Binder design against the invasion associated locus B family protein of Hyphomicrobiales

Target sequence: MRLVIAALALSGMSFAAYAEAPEGAVAIGPWKVDAVSKGQKFDRCTMTRTTEEGVYVRFTRDAEGLDLTMSSPKWKLGRGKSYPVELVAGSSMLQADVAASGNAVSLPVKDEKFLRSLKLADGLDVKGEGATIKVALDKSAAALDRLEACYAKNGLATEKNPFVAPSGKP

Starting binder sequence: QHHHKLSPAQLARLHRLFELFEELRFELREEMKAQGASEEEIEEAEEELDQMFAQAYAEIEQEQQ

Computed backbone of the complex, before any changes:
């Protein structure tokens, strides 16, 4: 892996090539909204940012709903462990467990009231036993709406739709 | 004086670095599974990748603006 990074630098492959967004990606303030495929098949839409403290935040929308992932190389997590957290957005709070994998934690976000609060609040606090991760929610309403639109466009297109049928020629 | 707050340029570079390493981690795991590697072997390779990621992250974090 160290050779892969060094080979990219030596080959002249520039960060400008990585900075070009795929044609499906959209920036909404600090959020990047994108459709992701496994091979040739649509898999999920993502909404990502890096916080001012250097924490990566990803909301993933797929057929199972919405998932939140946060990661930092500074965290020393127990692989396969779960950690209790309190999520706070504005006046809404949610008790949950995050699942650890590598340097990341994740949890499903299924509470509809909390989902609405993610659009309205100024920030999301993820309170663990040792510290609080703070995620600014600037432009989150627009980004979350775009995330759902991304899934509606790509996810519904891969499912059979009983209201879209061949027409014109019976 | 910028040791505790990352500049917009640093944040953009860190974001691209996270995206790069998320994709590399995914591809590494999928390729190793396809080759029949054990979960232990995959975890060892992921740990090496995570070390490279942490080094690159620290280099961006230490940049002067």
């Amino acid at each position: 892996m160290r050779l892969v990074i060094a080979a990219l630098a030596l080959s002249g492959m520039s960060f400008a090539a990585y900075a070009e967004a795929p044609e499906g990606a959209v920036a909404i303030g600090p959020w990047k909204v994108d459709a992701v495929s496994k091979g040739q098949k649509f898999d999920r839409c993502t909404m990502t940012r890096t916080t001012e403290e250097g924490v990566y935040v990803r909301f993933t929308r797929d057929a199972e709903g919405l998932d939140l992932t946060m990661s930092s190389p500074k965290w020393k997590l127990g692989r396969g462990k779960s950690y209790p957290v309190e999520l706070v957005a504005g006046s809404s709070m949610l008790q949950a467990d995050v699942a650890a994998s590598g340097n990341a934690v994740s949890l499903p976000v299924k509470d509809e009231k909390f989902l609405r609060s993610l659009k309205l609040a100024d920030g999301l606090d993820v309170k663990g036993e040792g510290a609080t991760i703070k995620v600014a929610l600037d432009k989150s309403a627009a980004a979350l709406d775009r995330l759902e639109a991304c899934y509606a466009k790509n996810g519904l297109a891969t499912e059979k739709n009983p209201f879209v049928a061949p027409s014109g020629k019976p | 004086q910028h040791h505790h707050k990352l500049s917009p340029a640093q944040l953009a570079r860190l974001h691209r670095l996270f995206e790069l390493f998320e994709e590399l981690r995914f591809e590494l795991r999928e390729e190793m599974k396809a080759q029949g590697a054990s979960e232990e072997e995959i975890e060892e390779a992921e740990e090496e990748l995570d070390q490279m990621f942490a080094q690159a992250y620290a280099e961006i974090e230490q940049e002067q603006q």

All structures and binding outcomes here were predicted by computation, and none came from an assay.

1. The first trial combined p.Leu11Phe and p.Arg16Glu in the binder's first helix, where Leu11 had touched target Glu52 and Arg16 target Ala19. Per the model, the pair probably lowered affinity sharply. No reliable bound arrangement emerged, so neither the added bulk nor the charge reversal could be singled out. The starting sequence remained the working design.

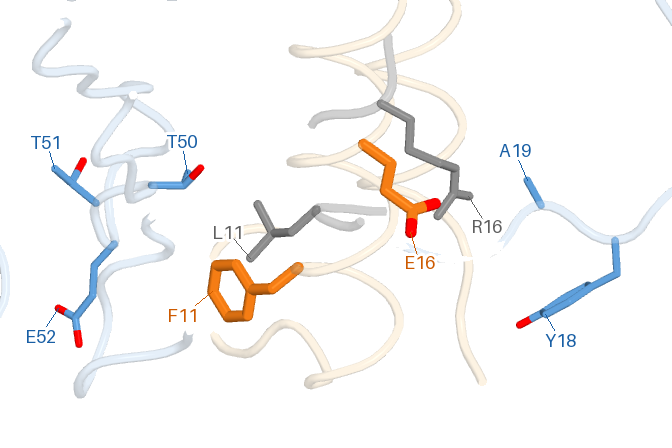
Binder swaps p.Leu11Phe and p.Arg16Glu near target Ala19 and Glu52, with old side chains gray, new ones orange and target residues blue. Dashes in these pictures mark polar contacts in a single prediction; only those that persist from model to model count as bonds in the text.

2. The second helix received p.Glu43Gln and p.Tyr57Ile. Glu43 had formed a salt bridge with target Arg79, while Tyr57 had hydrogen-bonded to the target's Gly54 backbone and rested against its Pro73 and Lys74. Predicted binding dropped steeply, and the binder could not be placed with confidence. Losing either the negative charge or the hydroxyl-bearing ring could have been responsible.

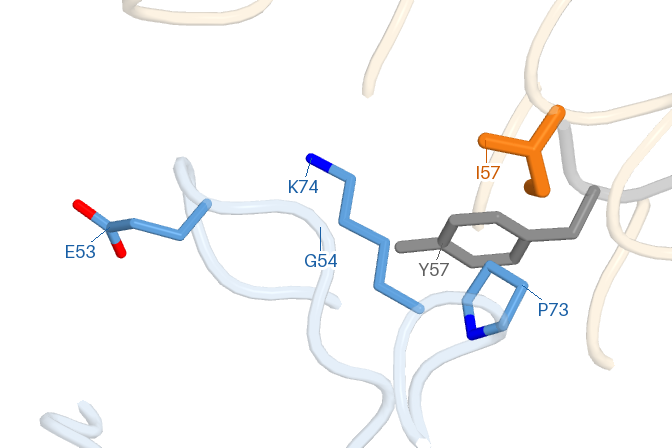
Binder swap p.Tyr57Ile with target Gly54, Pro73 and Lys74.

3. This trial paired p.Arg25Leu in the first helix with p.Leu49Phe in the second. Arg25 had grazed target Asn103, and Leu49 had lacked a stable partner. From what the model said, the swaps likely diminished binding. Binder Leu25 made no lasting contact, while Phe49 reached target Ile5 and Leu20 met target Phe15. These contacts did not explain the decline.

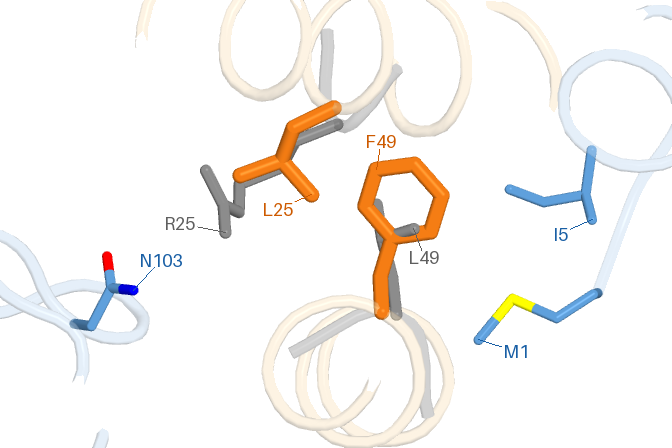
Binder swaps p.Arg25Leu and p.Leu49Phe with target Met1, Ile5 and Asn103.

4. The first helix took p.Leu14Arg and p.Arg16Gln. Leu14 had brushed target Thr50 and Gly54, and Arg16 had leaned on target Ala19. The result was likely a far poorer binder than the working design. No dependable complex was predicted, perhaps because a long, charged side chain fitted badly in the leucine's place.

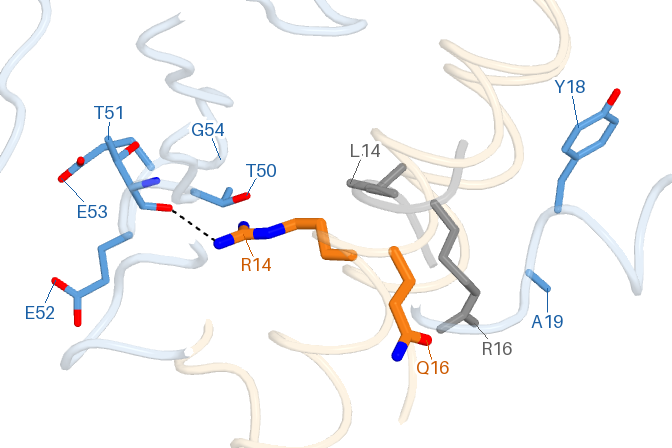
Binder swaps p.Leu14Arg and p.Arg16Gln with target Ala19, Thr50 and Gly54.

5. Next came p.Leu11Ile and p.Glu43Asp, at binder positions that had contacted target Glu52 and Arg79, respectively. Per the model, they probably boosted affinity, and both entered the working design. Binder Ile11 touched target Thr50 as well as Glu52, Asp43 kept the salt bridge, and binder Leu6 gained contact with target Glu52. Isoleucine's branching may have fitted the target strand better, though neither swap was tested alone.

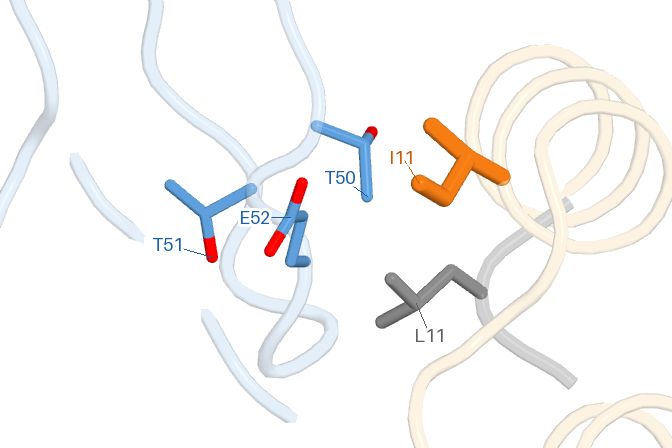
Binder swap p.Leu11Ile with target Thr50, Thr51 and Glu52.

6. Swaps p.Leu14Gln and p.Glu27Asp altered the first helix, where Leu14 had lightly touched target Thr50 and Gly54 and Glu27 had made no consistent contact. Modelled binding fell steeply. Binder Gln14 only grazed target Gly54, and Asp27 stayed unengaged. Together with trial 4, this suggested that position 14 needed a hydrophobic side chain, possibly to support the binder's fold beside the interface.

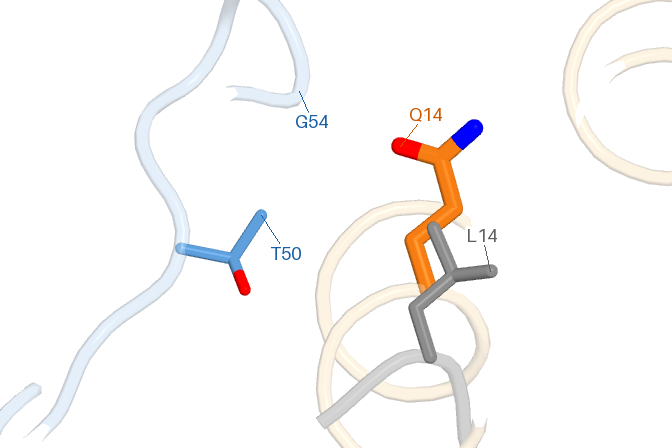
Binder swap p.Leu14Gln with target Thr50 and Gly54.

7. This trial made one swap in each helix, p.Glu19Met and p.Met52Tyr. In the working design, Glu19 had lain against target Tyr56 and Met52 against target Ile5. The model indicated that they likely had no real effect on binding. Binder Met19 kept its predecessor's contact, and Tyr52 met target Phe15. Binder Glu22 gained a hydrogen bond to target Tyr56, but binder Glu63 approached the like-charged target Glu20, so gains and costs may have cancelled.

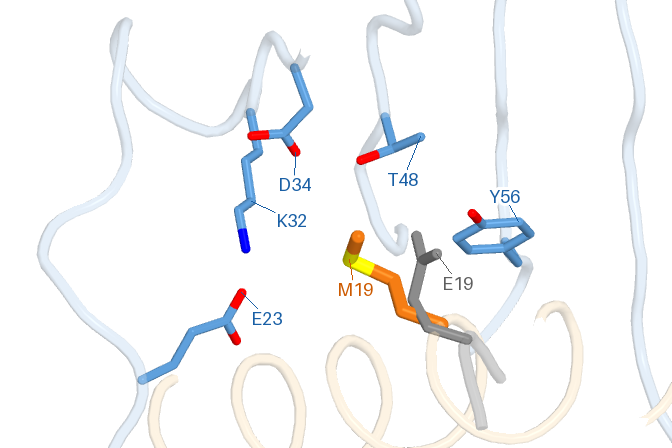
Binder swap p.Glu19Met with target Lys32, Thr48 and Tyr56.

8. Swaps p.Leu14Arg and p.Glu19Arg replaced the binder leucine that skimmed target Thr50 and Gly54 and the glutamate beside target Tyr56. The prediction was a much poorer binder than the working design, with no trustworthy placement on the target. This again fitted a hydrophobic requirement at position 14, although target Lys32 might also have repelled the new Arg19.

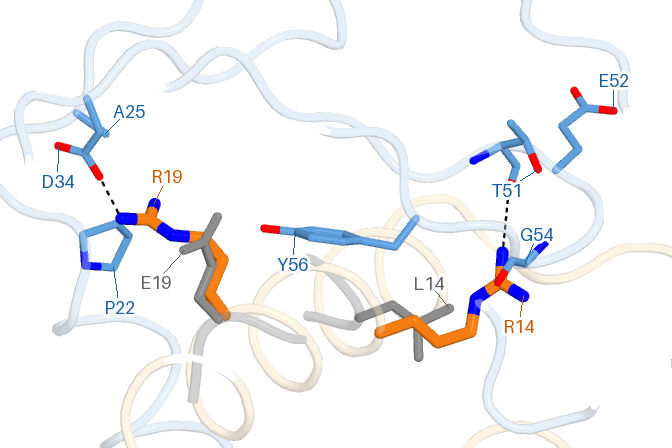
Binder swaps p.Leu14Arg and p.Glu19Arg with target Asp34, Gly54 and Tyr56.

9. The binder received p.Glu22Asp and p.Glu63Ile. First-helix Glu22 had touched target Tyr56 and formed a salt bridge with target Arg58, while Glu63, in the tail, had no regular partner. Per the model, affinity probably decreased. Asp22 kept the bridge but lost target Tyr56, Ile63 stayed free, and binder Tyr57 lost its hold on target Gly54. Aspartate may have been too short to serve both of glutamate's partners.

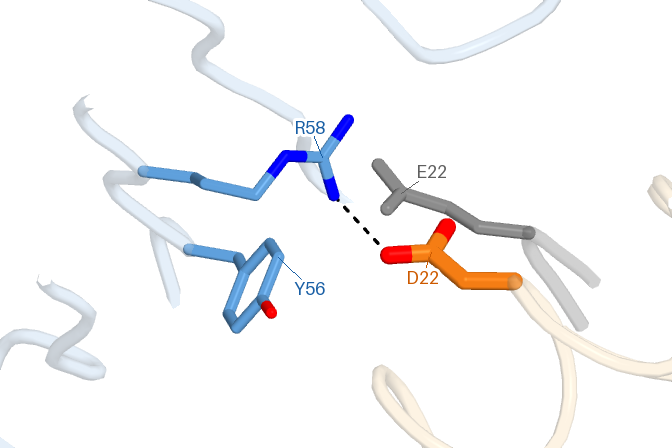
Binder swap p.Glu22Asp with target Tyr56 and Arg58.

10. In the first helix, p.Arg16Asn replaced a residue touching target Ala19, and p.Glu27Leu replaced one without stable contacts. Computed binding stayed about level. Binder Asn16 still touched target Ala19 and hydrogen-bonded to its backbone, while Leu27 found no partner. Neither original side chain seemed essential, which pointed further toward position 14 in trials 4 and 6.

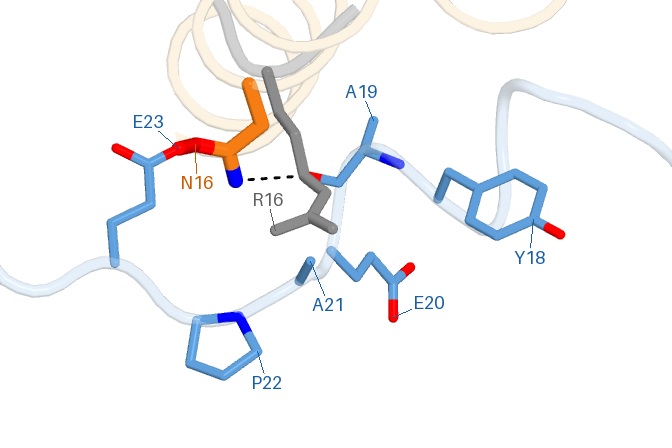
Binder swap p.Arg16Asn with target Tyr18, Ala19 and Glu20.

11. Swaps p.Arg13Gln and p.Phe18His also fell in the first helix. Arg13 had made no lasting contact, whereas Phe18 had nestled against target Tyr56, Ser71, Ser72 and Pro73. By the model's account, the pair likely weakened binding. Gln13 remained unengaged, and His18 kept target Tyr56 and hydrogen-bonded to the target's Gly54 backbone but lost the rest. Its smaller, more polar ring probably covered this patch less well.

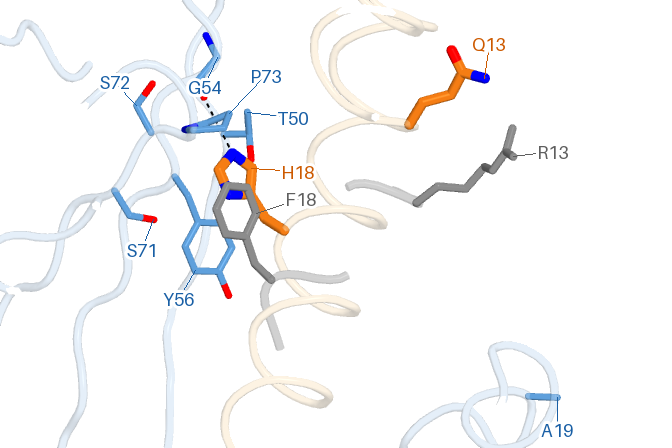
Binder swaps p.Arg13Gln and p.Phe18His with target Ala19, Gly54, Tyr56 and Pro73.

12. This trial joined p.Glu31Val and p.Ala54Ser. Binder Glu31 had no persistent partner, and Ala54 had just reached target Pro73. The variant was predicted to be on par with the working design. Val31 stayed out of contact and Ser54 still skimmed the proline, so both positions were probably too peripheral to matter much.

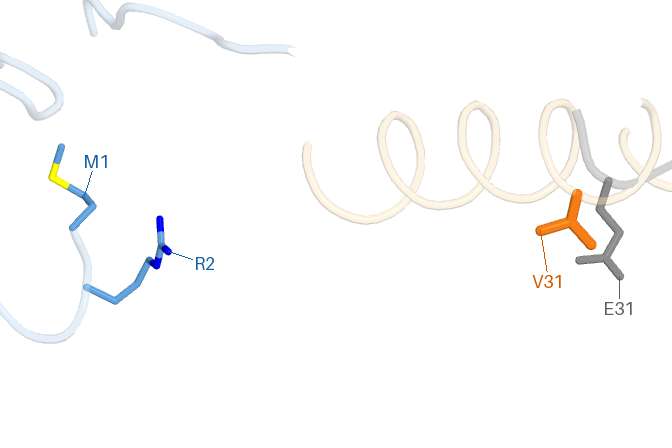
Binder swap p.Glu31Val with target Met1 and Arg2.

13. Swap p.Leu6Phe changed a residue of the binder's N-terminal loop that had touched target Glu52, and p.Glu46Leu changed an unengaged second-helix residue. Per the model, they probably raised affinity, and both joined the working design. Phe6 made a backbone-to-backbone hydrogen bond with target Glu52 and lay against target Glu53 and Gly54. Binder Phe18 gained target Thr50, and binder Glu19 hydrogen-bonded to target Thr48. The new ring may have seated one loop against the other. Leu46 made no stable contact, but an indirect contribution remained possible.

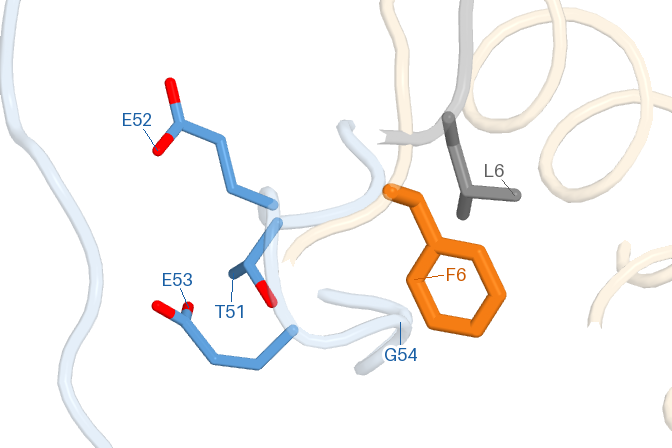
Binder swap p.Leu6Phe with target Glu52, Glu53 and Gly54.

14. The next swaps were p.Phe18Ile and p.Ala58Glu. Binder Phe18 had spanned target Thr50, Tyr56 and Ser71 through Pro73, while second-helix Ala58 had no regular contact. Predicted binding dropped sharply. The binder shifted, with Ile18 retaining only target Tyr56, Glu58 unengaged, and binder Arg29 near the like-charged target Arg79. A branched aliphatic side chain apparently could not replace the broad ring.

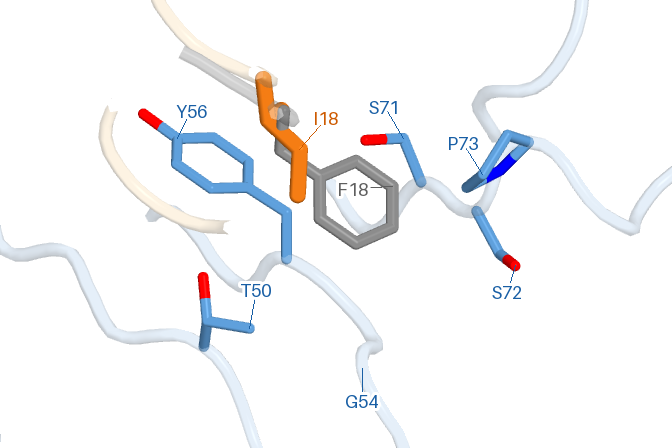
Binder swap p.Phe18Ile with target Thr50, Tyr56 and Pro73.

15. Swaps p.Phe18Val and p.Glu19His changed that same binder ring and its neighbor, which had formed a salt bridge with target Lys32, hydrogen-bonded to target Thr48 and touched target Tyr56. From what the model said, they likely diminished binding greatly. The binder moved, Val18 held only target Tyr56, and His19 kept none of the glutamate's partners. Lost ring coverage and lost polar pairing probably both contributed.

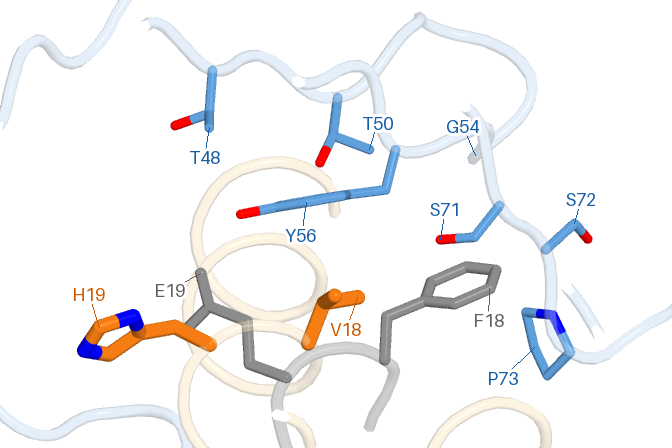
Binder swaps p.Phe18Val and p.Glu19His with target Thr48, Tyr56 and Pro73.

16. This trial combined p.Ile11Val and p.Phe18Tyr. Binder Ile11 had touched target Thr50 and Glu52, and Phe18 the patch around target Tyr56 and Pro73. In the model, the variant likely matched the working design, which was retained. The binder repositioned, and Val11 kept only target Thr50. Binder Tyr18 covered target Thr50, Tyr56 and Pro73 and hydrogen-bonded to the backbone of target Gly54 and Ser71. Keeping a six-membered aromatic ring plausibly preserved the fit.

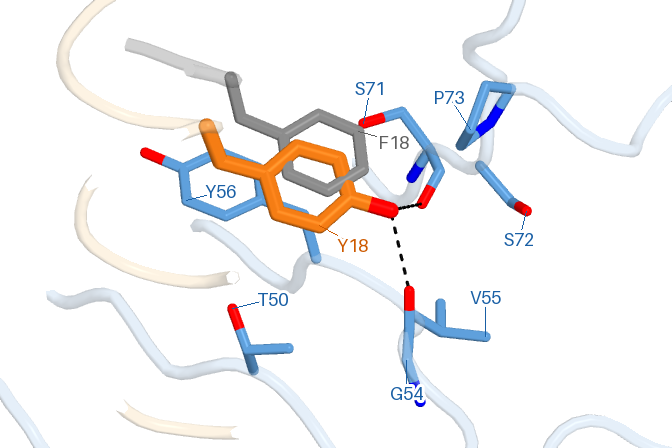
Binder swap p.Phe18Tyr with target Gly54, Tyr56, Ser71 and Pro73.

17. Swaps p.Glu19Trp and p.Glu22Ala replaced the binder glutamates that had flanked target Tyr56 and paired with target Lys32 and Arg58, respectively. Per the model, affinity probably fell by a wide margin. Neither new residue held a contact, the binder shifted, and its Phe18 lost target Ser72. Since Met19 had been tolerated in trial 7, tryptophan's bulk or the loss of Glu22 may have mattered more than the charge at position 19.

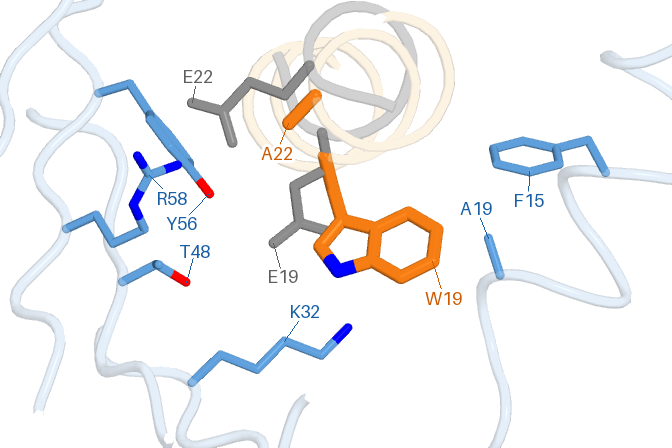
Binder swaps p.Glu19Trp and p.Glu22Ala with target Lys32, Tyr56 and Arg58.

The best design overall came from trial 13 and was predicted to bind better than the start, with a confidently modelled interface. It carried p.Leu6Phe, p.Leu11Ile, p.Glu43Asp and p.Glu46Leu.

Final binder sequence: QHHHKFSPAQIARLHRLFELFEELRFELREEMKAQGASEEEIDEALEELDQMFAQAYAEIEQEQQ

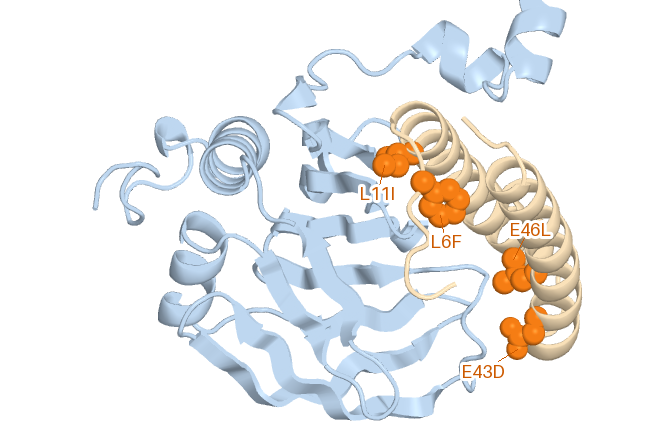
The whole final complex, with the target pale blue, the binder pale orange and side chains that differ from the start as orange spheres.

The predictions favored phenylalanine or tyrosine at binder position 18, covering target Thr50, Tyr56 and Pro73. They also favored hydrophobic residues nearby: Phe6 against the target's Glu52 to Gly54 loop, Ile11 on target Thr50, and Leu14 despite its light contact. Phe6 and Ile11 each arrived with a second swap, so their separate effects remained uncertain.

Around this center, the favored design paired binder Glu19, Glu22, Asp43 and Glu61 with target Lys32, Arg58, Arg79 and Lys74, respectively, and binder Lys5 with target Glu52. Binder His15 hydrogen-bonded to target Thr48 and Thr50, while binder Phe53 and Tyr57 rested on target Pro73, the tyrosine also bonding to the target's Gly54 backbone. Positions 5, 15, 53 and 61 were never varied.

Judged from paired swaps, the predictions disfavored polar or charged residues at binder position 14, smaller side chains at 18, shortening Glu22, and replacing Tyr57 while neutralizing position 43. Histidine, arginine and tryptophan at position 19 appeared only in designs predicted to bind far more weakly.